# Substitutions in an antibody Fv against TsaE

Target, the tRNA threonylcarbamoyladenosine biosynthesis protein TsaE from unclassified Candidatus Bipolaricaulota: MNRTVLAHTAEEMEELGVELADALRDGMVVSLIGELGAGKTTLVKGIAKGLLITDLVVSPSYTIYRPYRGGRLTLHHLDAYRVASLAELAEVGLDQLIPPDEGVTVIEWPERVPEIVDVSDIVVRITAREDGARQVEVSTR

Starting Fv: VH: QVQLVQSGAEVKKPGASVKVSCKASGYTSTTLYINWVRQAPGQGLEWMGEINLFRGKAYYDEKFQGRVTMTRDTSISTAYMELSRLRSDDTAVYYCARLEPLIFLIKEYWGQGTTVTVSS VL: DIQMTQSPSFLSASVGDRVTITCRASQSIVNRLAWYQQKPEKAPKRLIYKASNLDSGVPSRFSGSGSGTEFTLTISSLQPEDFATYYCQQMLILPYTFGQGTKLEIK

A model of the two together, with the target as the first chain:
């Protein structure tokens, strides 16, 4: 199933993340696909807020992985931008988060490791529009 | 014109098990969860659990943990709820429902209900 | 678990009356509240989602309000077909608990 939503502001993107959090359960994987600056990290901030996590969310970019605890689910925030294969994730034990035993894994740049998209429960595609809004397509298996 | 069609009424003795089916017909695509809700005669609605149709993982209300099992067979678009060690206070109408998380809301759908009677 | 408490449990009113049913959550559910109408021997029907959004096909005399822990369903001018039992349900955190119900009787 695909749903397409427009987000005109960062606040609307964050609110979409809050609503997306309602669909999340232990063991799920969410793929976030979009260009740099498309709003993926803003969406993750919304997801964290919807999970009742109070920590400041930043992109894990160079560190690949950052966990956020204290909400109704642990949020495993991954950034695969610098990752070339599932084997590279396995070398540092991050393959065990795809899928996780508990909590939810949200992955930016999953297309770097196509196997991740194949096993994702939810795939979000964010496209910038000419008018500055973001088109957000939410797909489920 | 999505419909959820449940199996027929059941009469069981205490200690037995019951398995209720819930078949999706019409447009089949896109339900992430099937929820199970029961209602004893003259009583309110009681949420029992949900099953993720993609992964087959279920979440149960703790009062049913250990007695309830929710499964699905995607090849025939059917979800199942099995309740074991039945007691007389398990007498109820059992509903399946598509109560999608709000971000995916198109429409909710409820099955017609399955009456389960537990008597000696 | 989040407990949902409805009041009143029973309500008697006349056609044309303004009717208010309240629902209280034991902790904040933000706006993740649904209202259902159930008629005898029928499955429930959702009226309101996310506290205040009217479901499609639901008459405009129904409205919902509230956030956090206190929520209200209002029927602005009661009609004979509104005789039913009404339930709230929180949809934020599993298990998705229901209120105990409010039976609305027409005088």

Binder residues are marked HC (heavy chain) or LC (light chain), and unmarked residues belong to the target. Numbering is sequential along each chain.

The site comprised a helix carrying Glu19, Leu20, Asp22 and Ala23, neighbouring strands with Arg3, Val138 and Thr140, and loops presenting Arg25, Arg72 and Asp121. All structures and binding changes came from calculation rather than experiment.

## 1. CDR-H2 and CDR-H3

HC p.Lys57Leu with HC p.Leu105Ala left predicted binding about the same, so the starting design remained the baseline. HC Leu57 lost the lysine's faint contact with Asp26, while HC Ala105 grazed Arg3 as the leucine had. Neither original side chain appeared to contribute much.

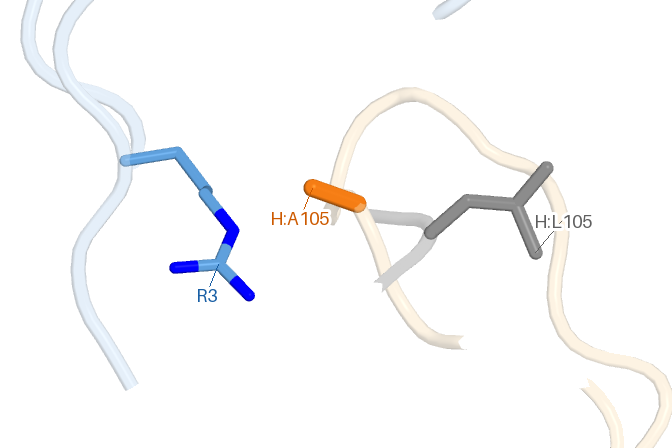
HC p.Leu105Ala beside Arg3, with the old side chain gray, the new one orange and the target blue. These views use one predicted model apiece and draw its polar contacts as dashes; the text counts only contacts that most of the models share.

## 2. CDR-H1 and CDR-L3

The mutant combining HC p.Thr30Leu and LC p.Leu92Trp was predicted to bind about as tightly as the baseline and was not kept. HC Leu30 lay against Thr140 instead of Met1, and the larger LC Trp92 rested on Leu52 and Arg72. LC Lys50 lost its salt bridge to Glu19, possibly offsetting the added packing.

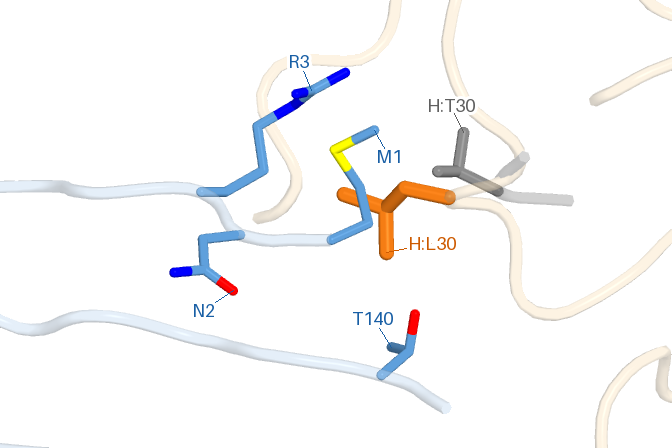
HC p.Thr30Leu with Met1, Arg3 and Thr140.

## 3. CDR-H3 and CDR-L3

With HC p.Leu105Asp and LC p.Met91Tyr, the Fv was predicted to bind more tightly and became the baseline. HC Asp105 brushed Met1 rather than Arg3, and LC Tyr91 just reached Asp22, where methionine had made no lasting contact. The benefit may have been indirect: LC Lys50 gained a salt bridge to Glu15, and the LC Leu92 backbone a hydrogen bond to Arg72.

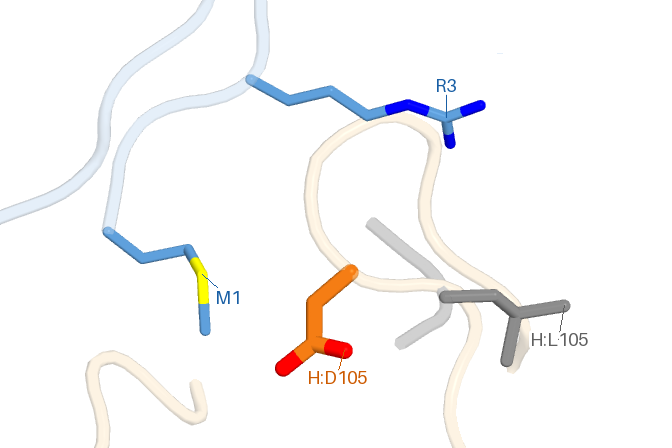
HC p.Leu105Asp near Met1 and Arg3.

## 4. Two positions in CDR-H1

HC p.Thr31Glu plus HC p.Tyr33Phe tightened predicted binding, and both were carried forward. Neither residue at HC position 31 engaged the target. Lacking the hydroxyl, HC Phe33 gave up a hydrogen bond to the Ala23 backbone but added hydrophobic Met28 to its packing against Ala23 and Arg25.

Nearby, new hydrogen bonds joined HC Asn52 to Asp121 and HC Arg55 to the Gly27 backbone, while HC Lys57 lost one to Asp26. This rearrangement may have helped, though neither substitution was tested alone.

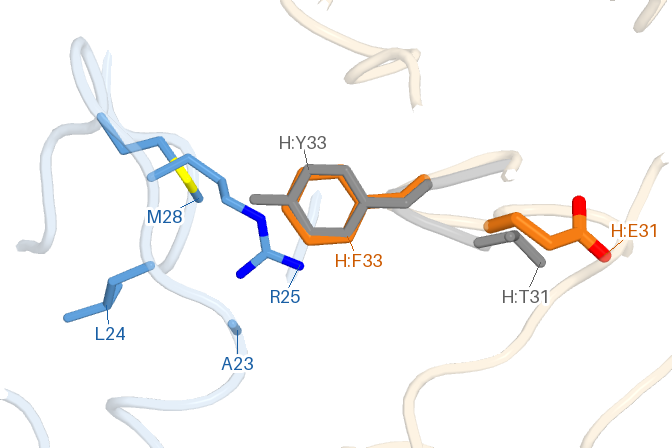
HC p.Tyr33Phe and HC p.Thr31Glu with Ala23, Arg25 and Met28.

## 5. CDR-H1 and CDR-H2

The HC p.Phe33Ile and HC p.Asn52Ile mutant was predicted to bind more weakly and was dropped. HC Ile33 only skimmed Ala23 and Arg25, suggesting that a branched side chain could not replace the ring's broad face. HC Ile52 packed against Arg25 and Met28 but could not keep the hydrogen bond to Asp121.

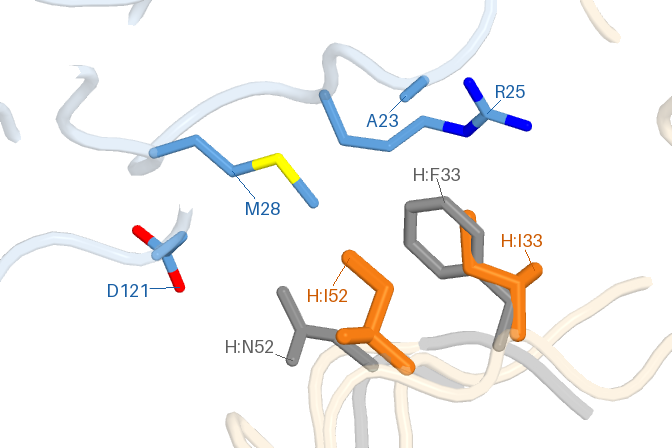
HC p.Phe33Ile and HC p.Asn52Ile among Ala23, Arg25, Met28 and Asp121.

## 6. CDR-H2 and CDR-L2

After HC p.Arg55Phe and LC p.Lys50Phe, predicted binding was far weaker, and the baseline stood. HC Arg55 had paired with Asp121 and hydrogen-bonded to the Gly27 and Val119 backbones, while LC Lys50 had paired with Glu15 and Glu19. The mutant could not be placed reliably, but removing two positive charges from these acidic patches was a plausible cause.

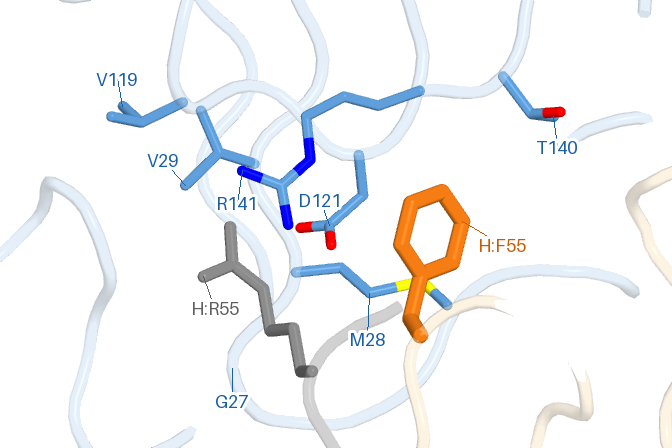
HC p.Arg55Phe with Gly27, Val119 and Asp121.

## 7. CDR-H3 and CDR-L3

HC p.Ile103Arg with LC p.Leu92Met weakened predicted binding, and neither was retained. HC Ile103 had nestled against Leu16, Glu19 and Leu20, whereas arginine found no stable partner, probably because this largely hydrophobic patch suited a charge poorly. LC Met92 lost the leucine's packing on Leu52 and its backbone hydrogen bond to Arg72.

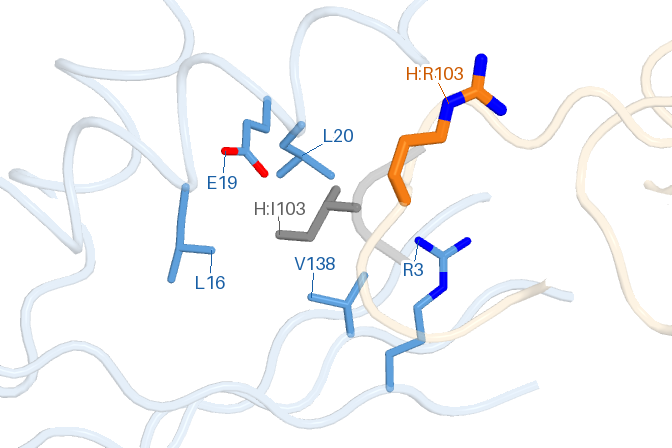
HC p.Ile103Arg near Leu16, Glu19 and Leu20.

## 8. CDR-H2 and CDR-L3

Carrying HC p.Tyr59Phe and LC p.Ile93Gln, this mutant was predicted to bind more tightly and replaced the baseline. HC Phe59 lost the tyrosine's contact with Arg25 and hydrogen bond to the Asp26 backbone, and LC Gln93 touched Arg72 more lightly than isoleucine had. Although HC Leu32 gained packing on Thr140, the contacts did not readily explain the improvement.

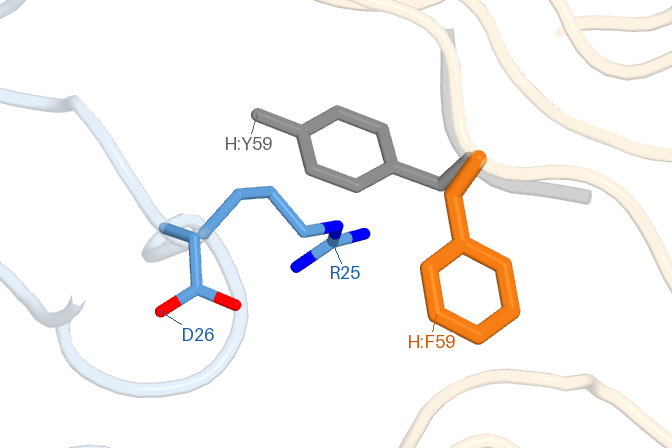
HC p.Tyr59Phe beside Arg25 and Asp26.

## 9. CDR-H1 and CDR-H3

HC p.Leu32Ser and HC p.Leu102Asn gave an Fv predicted to bind far more weakly, which was set aside. The small HC Ser32 no longer reached Thr140. HC Asn102 still lay against Asp22 and Ala23, but a polar amide may have been costlier to bury than leucine. The bond from HC Asn52 to Asp121 also disappeared.

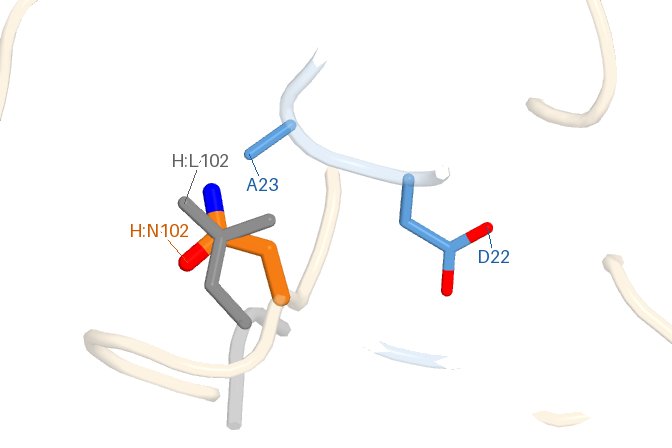
HC p.Leu102Asn with Asp22 and Ala23.

## 10. CDR-H1 and CDR-H3

When HC p.Phe33Glu was paired with HC p.Pro101Asn, predicted binding weakened sharply, leaving the baseline unchanged. Despite its complementary charge, HC Glu33 made only glancing contact with Arg25 and Met28, so losing the ring's packing probably mattered. HC Asn101 grazed Ala23. The proline had made no persistent contact but may have shaped the loop.

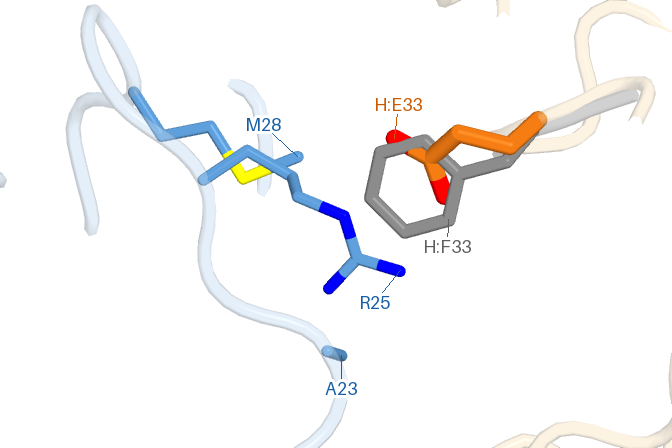
HC p.Phe33Glu near Ala23, Arg25 and Met28.

## 11. CDR-H1 and CDR-H2

The mutant with HC p.Phe33Tyr and HC p.Arg55His was predicted to bind much more weakly and was discarded. HC Tyr33 recovered its hydrogen bond to Ala23 but lost Met28. HC His55, shorter and mostly neutral, hydrogen-bonded to Asp121 without the arginine's salt bridge or its two backbone bonds. Both substitutions could have contributed.

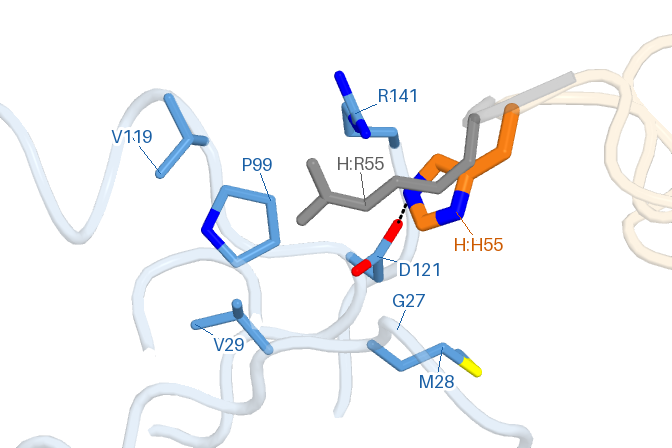
HC p.Arg55His with Gly27, Pro99, Val119 and Asp121.

## 12. CDR-H2 and CDR-H3

With HC p.Glu50Gln and HC p.Pro101Asn, predicted binding was weaker, so the baseline was kept. Neutral HC Gln50 reduced a salt bridge with Arg25 to a hydrogen bond, and HC Asn101 merely brushed Glu19 and Asp22. HC Phe104 also lost contact with Leu20, Ala23 and Thr140, consistent with a shifted CDR-H3.

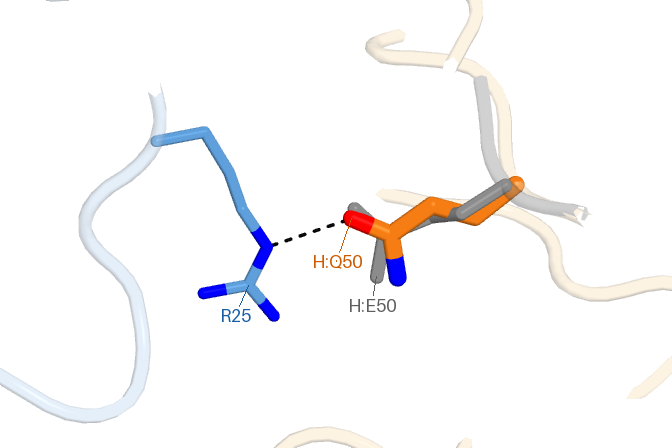
HC p.Glu50Gln beside Arg25.

## 13. CDR-H2 and CDR-L1

Combining HC p.Glu50Trp with LC p.Arg32Tyr weakened predicted binding greatly, and the pair was dropped. HC Glu50 had formed a salt bridge with Arg25, and LC Arg32 one with Asp22, plus a hydrogen bond to the Val18 backbone. Neutral aromatics presumably could not replace these charge pairs, though no dependable model of the complex emerged.

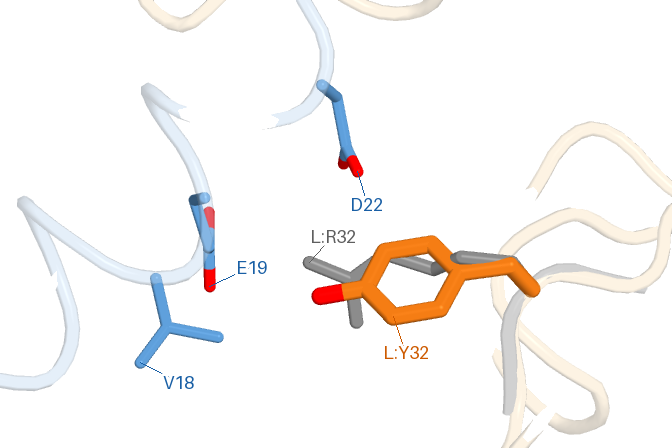
LC p.Arg32Tyr near Val18, Glu19 and Asp22, with the mutant overlaid on the baseline pose.

## 14. CDR-H1 and CDR-H3

HC p.Thr28Leu and HC p.Ile103Phe made little difference to predicted binding and were not adopted. HC position 28 stayed out of the interface. Where the baseline isoleucine met Glu19, HC Phe103 also reached Val5, Leu16, Leu20 and Val138. The patch seemed to accommodate a ring, but the extra contacts brought no evident benefit.

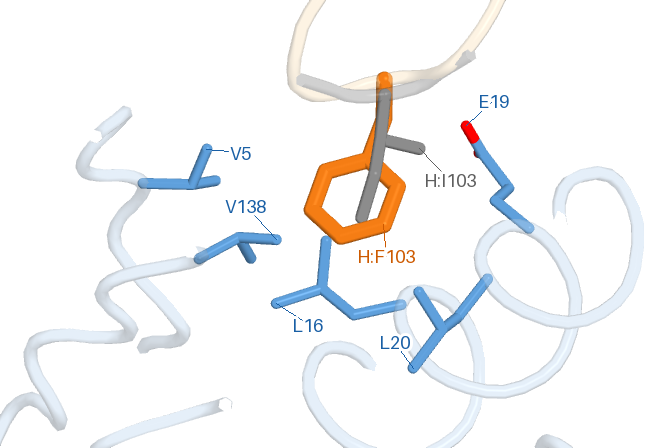
HC p.Ile103Phe among Val5, Leu16, Glu19, Leu20 and Val138.

## 15. CDR-H3 and CDR-L3

The Fv bearing HC p.Phe104Tyr and LC p.Tyr96Glu was predicted to bind more weakly and was not kept. HC Tyr104 retained Val138 and gained Val5 but lost Arg3, Leu20, Ala23 and Thr140, perhaps because its hydroxyl fitted that mostly nonpolar surface poorly. LC Glu96 scarcely reached Arg25, to which the tyrosine had hydrogen-bonded.

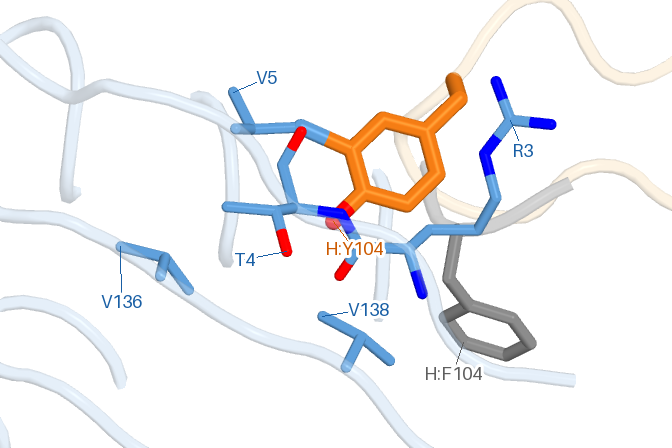
HC p.Phe104Tyr near Arg3, Val5 and Val138, with the baseline binder overlaid on the mutant pose.

## The resulting design

Mutant 8 was the best overall: VH: QVQLVQSGAEVKKPGASVKVSCKASGYTSTELFINWVRQAPGQGLEWMGEINLFRGKAFYDEKFQGRVTMTRDTSISTAYMELSRLRSDDTAVYYCARLEPLIFDIKEYWGQGTTVTVSS VL: DIQMTQSPSFLSASVGDRVTITCRASQSIVNRLAWYQQKPEKAPKRLIYKASNLDSGVPSRFSGSGSGTEFTLTISSLQPEDFATYYCQQYLQLPYTFGQGTKLEIK

It carried HC p.Thr31Glu, HC p.Tyr33Phe, HC p.Tyr59Phe, HC p.Leu105Asp, LC p.Met91Tyr and LC p.Ile93Gln. It was predicted to bind far more tightly than the starting Fv, through a confidently modelled interface.

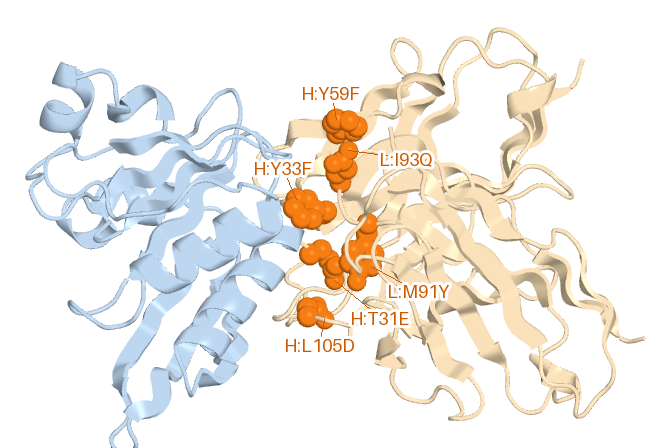
The final complex, with the target pale blue, the binder pale orange and the substituted side chains as orange spheres.

## What this target wants from a binder

The predictions favored matched charges: HC Glu50 and HC Glu100 at Arg25, HC Arg55 at Asp121, LC Arg32 at Asp22 and LC Lys50 at Glu19. Hydrogen bonds from HC Asn52 to Asp121 and LC Tyr96 to Arg25 supported them.

They also favored nonpolar packing, with HC Phe33 on Ala23, Arg25 and Met28, HC Phe104 between helix and strands, leucines at HC positions 32 and 102, and isoleucine or phenylalanine at HC position 103.

Because substitutions came in pairs, these individual preferences remained inferences. The predictions argued against neutralizing the salt bridges, putting polar or charged groups at the packing positions, and assuming that more contacts alone would tighten binding.